# Nanobody substitutions against a Pseudomonas DUF2513 domain-containing protein

Target sequence: MFRDLKLVKRVLIWLEENSPLSGVRRDELREGLLVTVSDSASFDYQLDLLTGGGFVRREPSLAGSDCFKLTWSGHDLLDRLNKES

Starting nanobody, numbered sequentially along the chain: EVQLVESGGGLVQPGRSLTLSCAASGFKISFVTMGWYRQAPGKQRELVAAISVEDTNYADSVKGRFTISRDNAKNSIYLQMNSLRPEDTALYYCALLERTLDRRGPYEVIYWGQGTQVTVSS

All structures here are predicted, and the binding outcomes are computed from them rather than measured.

## Design 1

The binder's Val32 (CDR1) rests against target Gly32 and Leu34, and its Leu96 (CDR3) also meets Leu34. Binder Arg103 (CDR3) forms salt bridges with target Glu16 and Asp79 and lies against Leu78. What do Val32Tyr, Leu96Ala and Arg103Thr do together?

Result: They are predicted to be harmful, so the starting nanobody remains the current lead. No reliable binding arrangement emerges. Lost charge pairing and a poorer fit around target Leu34 are both plausible causes.

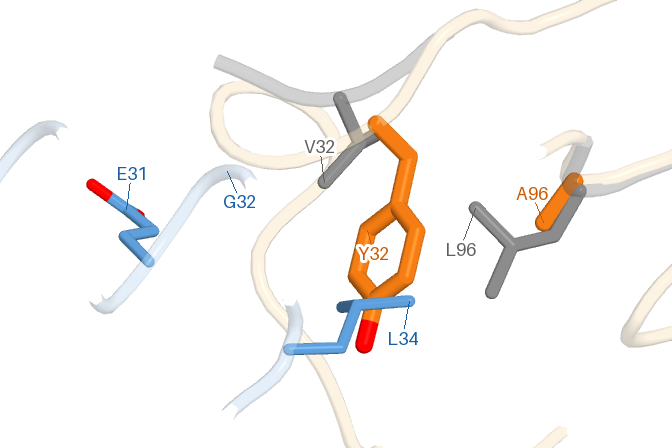
Val32Tyr and Leu96Ala are overlaid on the earlier pose, with old side chains gray, new ones orange, and target Glu31, Gly32 and Leu34 blue. Dashes in these pictures mark polar contacts in a single prediction; the text counts only contacts that most of the models share.

## Design 2

Binder Lys28 (CDR1) grazes target Glu31, binder Val53 (CDR2) sits against target Asn18, and binder Leu96 meets target Leu34. How does a design with Lys28Val, Val53Ile and Leu96Trp fare?

Result: It is predicted to bind worse and is set aside. Its placement on the target is uncertain. The larger side chains at 53 and 96 may crowd the interface, but no single substitution can be blamed.

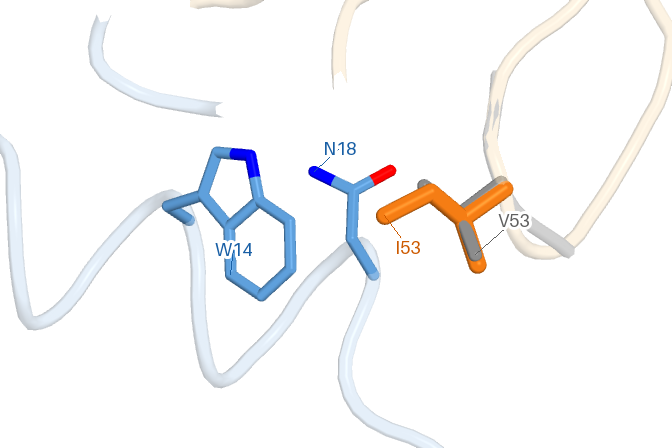
Val53Ile is overlaid on the earlier pose beside target Trp14 and Asn18.

## Design 3

Binder Leu101 (CDR3) lies against target Lys6 and Lys9, with a backbone hydrogen bond to Lys9. Binder Arg103 pairs with target Glu16 and Asp79 and touches Leu78. What follows from Leu101Phe with Arg103Asn?

Result: Computed binding goes down, and the current lead stays. The new contacts cannot be read with confidence. Neutral asparagine cannot keep arginine's salt bridges, which may account for part of the loss.

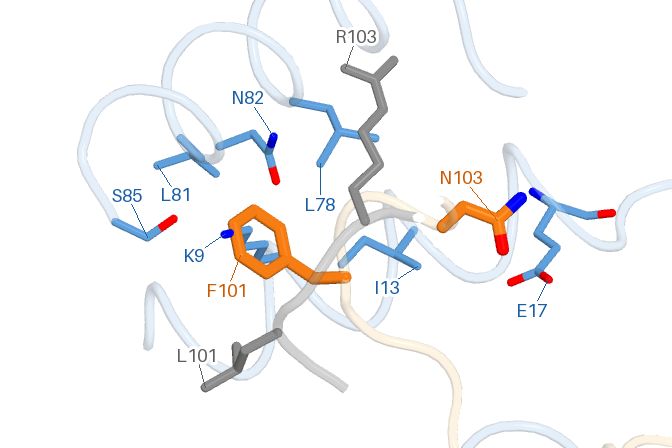
Arg103Asn and Leu101Phe are overlaid on the earlier pose near target Lys9, Ile13, Leu78 and Asn82.

## Design 4

What does Arg103Glu do alone, replacing the binder arginine that reaches target Glu16, Asp79 and Leu78?

Result: The substitution is expected to hurt and is dropped. No dependable pose is found. Glutamate probably turns attraction to the target's acidic side chains into repulsion.

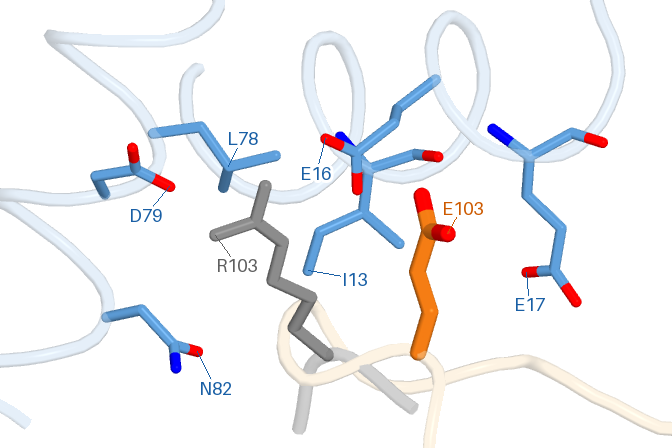
Arg103Glu is overlaid on the earlier pose among target Glu16, Glu17, Leu78 and Asp79.

## Design 5

Binder Phe31 (CDR1) nestles against target Trp14 and Glu28 and makes a backbone hydrogen bond to Trp14. What is the effect of Phe31Tyr?

Result: Tyrosine is predicted to be damaging, so phenylalanine stays. The complex is too uncertain to show why. The added hydroxyl may be awkward to accommodate where the plain ring fits.

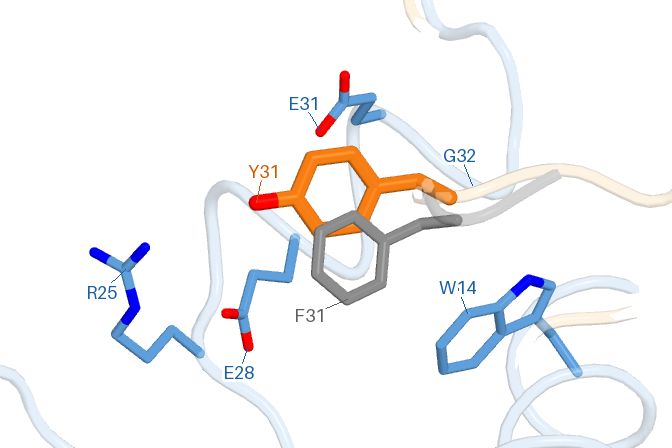
Phe31Tyr is overlaid on the earlier pose near target Trp14, Arg25, Glu28 and Glu31.

## Design 6

Binder Phe31 contacts target Trp14 and Glu28, binder Ser52 (CDR2) brushes target Asn18, and binder Asp102 (CDR3) has no lasting target contact. What happens with Phe31Leu, Ser52Glu and Asp102Glu?

Result: This set is predicted to be harmful and is not carried forward. It yields no trustworthy pose. Losing the aromatic ring could contribute, as could placing an acid near target Glu17.

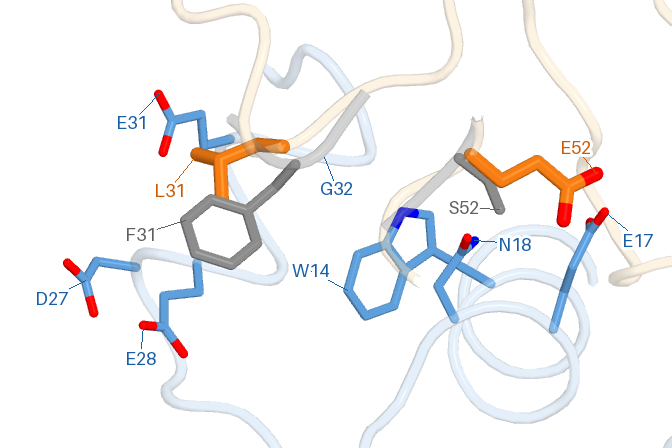
Phe31Leu and Ser52Glu are overlaid on the earlier pose near target Trp14, Glu17, Asn18 and Glu28.

## Design 7

Binder Glu54 (CDR2) leans on target Asn18. What does Glu54Arg do?

Result: This design is predicted to bind far better and becomes the current lead. Arg54 still leans on target Asn18. Backbone hydrogen bonds appear between binder Val53 and target Asn18, and between binder Arg103 and target Asn82, while binder Leu101 leaves target Lys6.

Arg54 forms no salt bridge. The likely benefit is a better charge match to an acidic neighbourhood that includes target Glu17, perhaps helped by a small adjustment in how the loops sit.

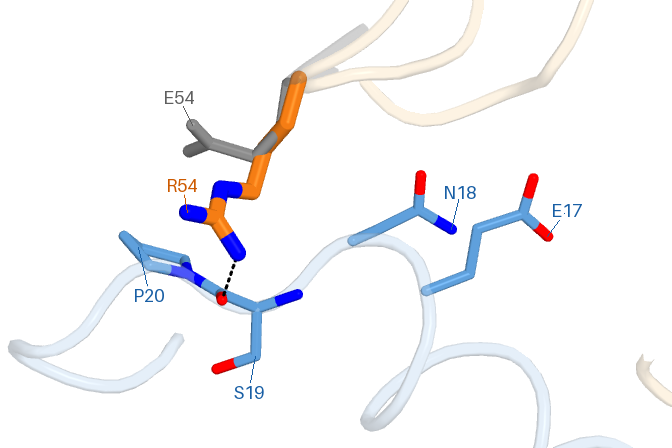
Glu54Arg is shown with target Glu17, Asn18, Ser19 and Pro20.

## Design 8

Binder Leu101 now makes backbone hydrogen bonds to target Lys9 and Ser85. Binder Gly105 and Ile110, also in CDR3, have no persistent target contacts. How do Leu101Arg, Gly105Glu and Ile110Leu change the prediction?

Result: Computed binding goes up, and all three enter the current lead. Arg101 forms salt bridges with target Glu16 and Asp79 and lies along Ile13, Leu78 and Asn82. Glu105 has no steady partner, and Leu110 just reaches target Leu34.

Elsewhere, binder Ser52 settles against target Glu17, and binder Arg99 against target Ile13 and Glu17. Binder Thr100 leaves target Arg10, and binder Arg103 gives up target Glu16 and Leu78. Arg101 thus seems to take over much of Arg103's role, with a charged tip suited to the acids and a hydrocarbon stem suited to their nonpolar neighbours. Its share of the gain is not isolated.

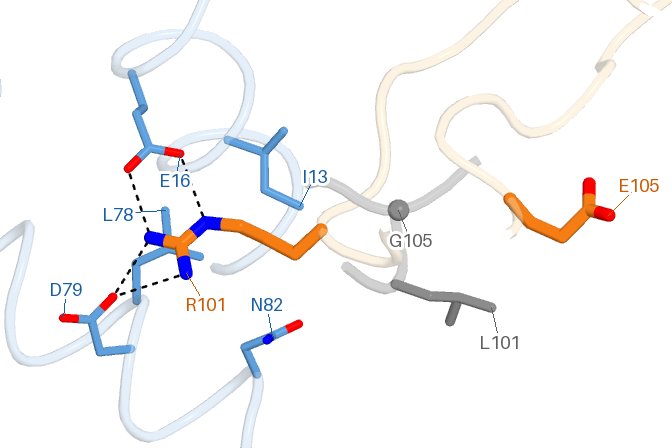
Leu101Arg and Gly105Glu are shown with target Ile13, Glu16, Leu78, Asp79 and Asn82, with the earlier binder overlaid on the new pose.

## Design 9

Binder Phe31 contacts target Trp14, Glu28 and Glu31, and binder Arg54 now rests on target Pro20. Binder Arg99 (CDR3) touches target Ile13 and forms a salt bridge with Glu17. What comes of Phe31Tyr, Arg54Phe and Arg99Pro?

Result: Together they are expected to hurt, leaving the current lead unchanged. Tyr31 keeps the old contacts and adds a hydrogen bond to target Glu28. Phe54 meets target Asn18 and Pro20, and Pro99 retains only target Ile13. Binder Ser52, Glu98 and Arg101 lose their packing against target Glu17, Arg10 and Ile13, respectively.

Removing positive charges or constraining CDR3 with proline may outweigh the new hydrogen bond. Tyr31 is also unfavourable by itself in design 5.

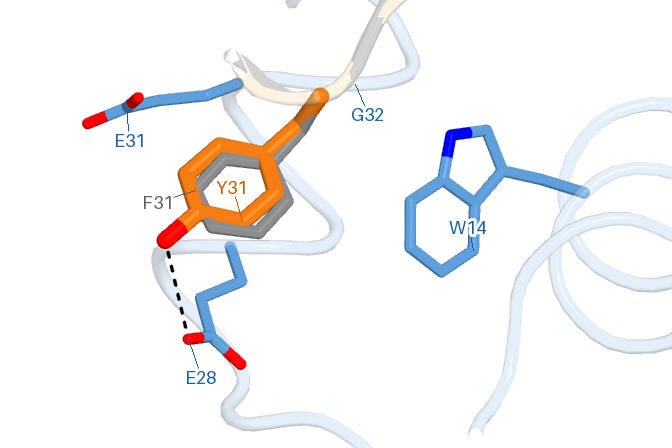
Phe31Tyr is shown with target Trp14, Glu28, Glu31 and Gly32.

## Design 10

Binder Lys28 makes glancing contact with target Glu31. How does Lys28His fare?

Result: Histidine is predicted to be tolerated, with about the same computed binding, and the current lead keeps lysine. His28 touches target Glu31 just as lightly, suggesting that this contact contributes little.

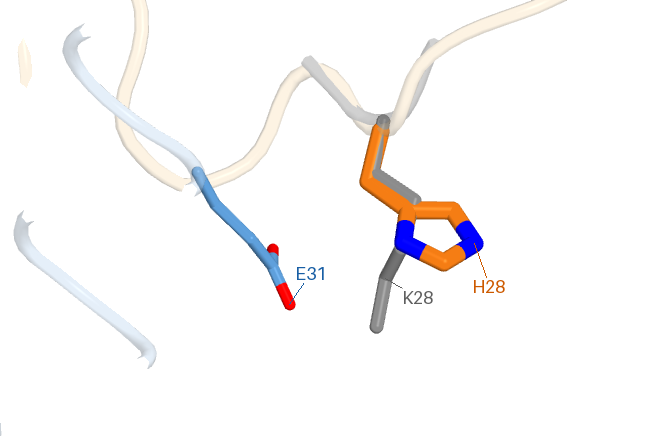
Lys28His is shown beside target Glu31.

## Design 11

Binder Phe31 sits against target Trp14, Glu28 and Glu31. Binder Glu98 (CDR3) forms a salt bridge with target Arg10, and binder Arg101 pairs with target Glu16 and Asp79. What do Phe31Ala, Glu98Tyr and Arg101Lys do?

Result: Computed binding goes down sharply, and none is kept. No reliable pose remains. Alanine removes the ring, tyrosine removes a charge partner for target Arg10, and lysine lacks arginine's broad hydrogen-bonding tip. Any of these could contribute.

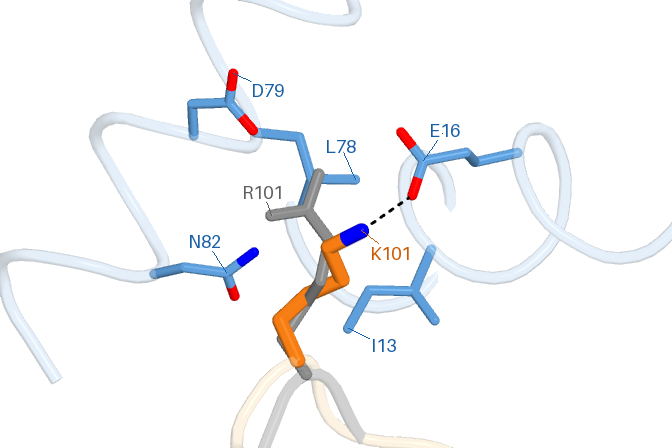
Arg101Lys is shown with target Ile13, Glu16, Leu78, Asp79 and Asn82.

## Design 12

Binder Asp55 (CDR2) skims target Glu17, while binder Arg99 forms a salt bridge with that glutamate and lies against target Ile13. What is the effect of Asp55Arg with Arg99Ser?

Result: The pair is predicted to be advantageous, and this design becomes the current lead. Arg55 only skims target Glu17, and Ser99 lightly touches target Ile13 and Glu17, with the salt bridge gone. Direct contacts do not explain the gain. Replacing a negative charge with a positive one near target Glu17 may help at longer range.

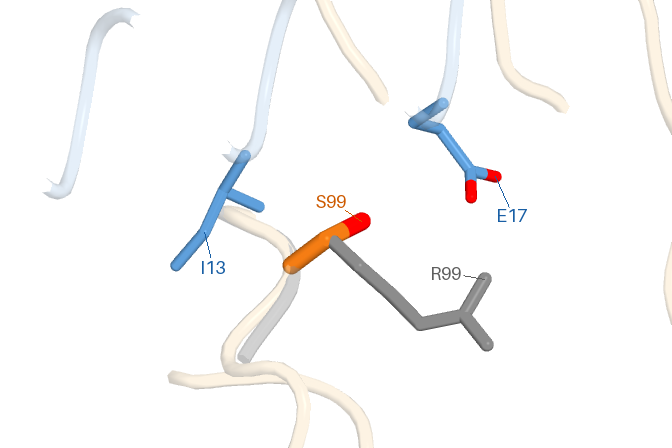
Arg99Ser is shown with target Ile13 and Glu17.

## Design 13

Binder Glu105 has no lasting contact with the target. What happens when Glu105Gly restores the starting residue?

Result: This design is predicted to bind worse, so Glu105 stays. Glycine has no steady target contact either. Binder Ser99 gains contact with target Trp14 and a hydrogen bond to Asn18, while binder Ser52 and Arg101 lose their packing against target Glu17 and Asn82, respectively. The effect appears indirect, perhaps because flexible glycine changes how CDR3 sits.

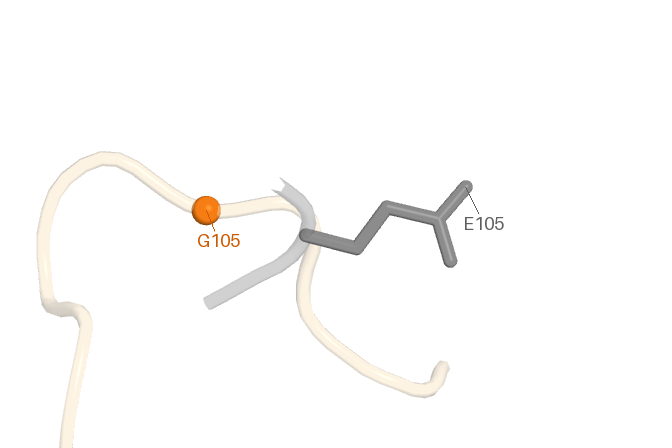
Glu105Gly is shown with no target residue close enough to draw.

## Design 14

Binder Ser99 lightly touches target Ile13 and Glu17. What does Ser99Arg do?

Result: It is predicted to be harmless but brings no clear gain, and the current lead keeps serine. Arg99 again lies against target Ile13 and forms a salt bridge with Glu17. The cost of ordering and desolvating arginine may offset those contacts. Since either residue serves at 99, the gain in design 12 most likely comes from Asp55Arg.

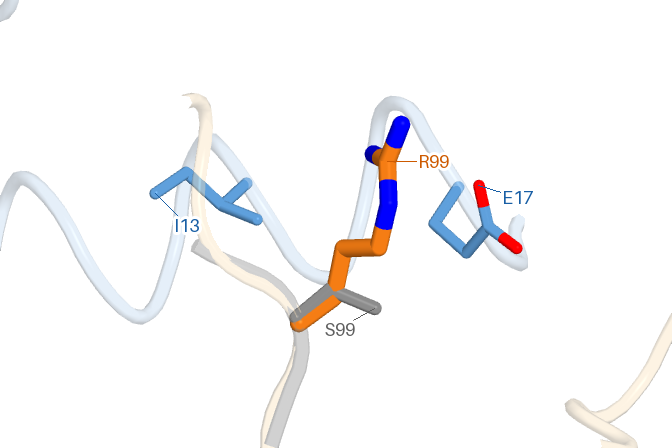
Ser99Arg is shown with target Ile13 and Glu17.

## Design 15

Binder Phe31 contacts target Trp14, Glu28 and Glu31, binder Arg55 grazes target Glu17, and binder Leu96 rests on target Leu34. What follows from Phe31Gln, Arg55Pro and Leu96Phe?

Result: The combination is predicted to be severely damaging and is discarded. Its position on the target is unresolved. A polar side chain at 31, a rigid uncharged residue at 55 and extra bulk at 96 are all possible causes.

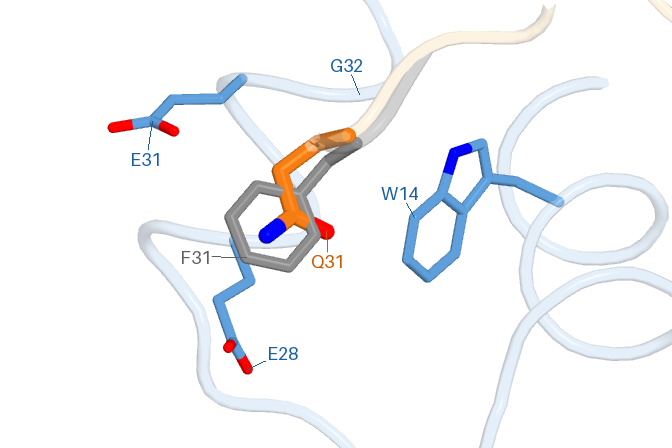
Phe31Gln is shown with target Trp14, Glu28, Glu31 and Gly32.

## Design 16

Binder Lys28 still just brushes target Glu31. How does Lys28Thr compare?

Result: Computed binding is essentially unchanged, and the current lead stays. Thr28 sits more firmly against target Glu31, but as with histidine, the side chain here seems to matter little.

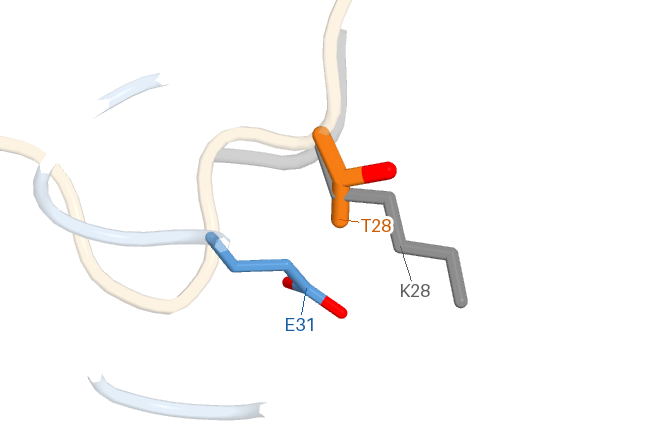
Lys28Thr is shown beside target Glu31.

## What the predictions favour

Design 12 is the best overall and is predicted to bind far better than the start, with a confidently modelled interface. It carries Glu54Arg, Asp55Arg, Arg99Ser, Leu101Arg, Gly105Glu and Ile110Leu.

Its sequence: EVQLVESGGGLVQPGRSLTLSCAASGFKISFVTMGWYRQAPGKQRELVAAISVRRTNYADSVKGRFTISRDNAKNSIYLQMNSLRPEDTALYYCALLESTRDRREPYEVLYWGQGTQVTVSS

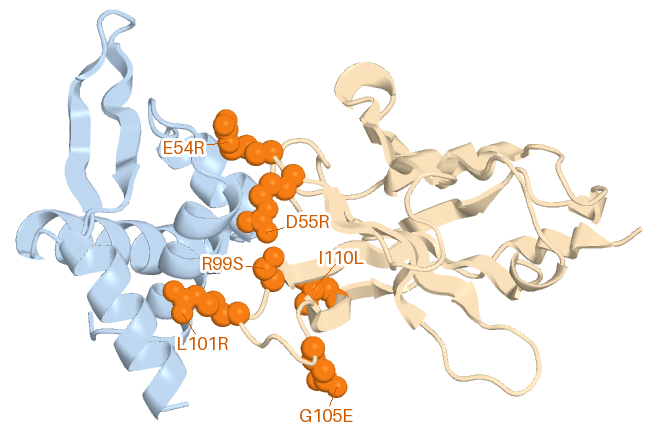
The whole final complex shows the target in pale blue and the binder in pale orange, with side chains that differ from the start as orange spheres.

On this largely helical, acidic site, the predictions favour well-placed positive charge. Arginine is preferred to an acid at binder position 54, and apparently at 55, near target Glu17, Asn18 and Pro20. Beside them, binder Ser52 and the Val53 backbone supply hydrogen bonds. A CDR3 arginine, at 101 in the best design, suits target Glu16 and Asp79. Some binder acids belong too: Glu98 pairs with target Arg10, and Glu105 is preferred to glycine despite having no steady target contact.

The favoured nonpolar contacts are binder Phe31 against target Trp14, and binder Phe27, Val32 and Leu96 around target Leu34. There is more freedom at binder position 28, which accepts lysine, histidine or threonine, and at 99, which accepts serine or arginine.

The predictions argue against tyrosine at binder position 31 and against acids facing target Glu16, Glu17 or Asp79. Other replacements of binder Phe31, and size changes at Val32 or Leu96, also look risky, although they appear only in combination with other substitutions.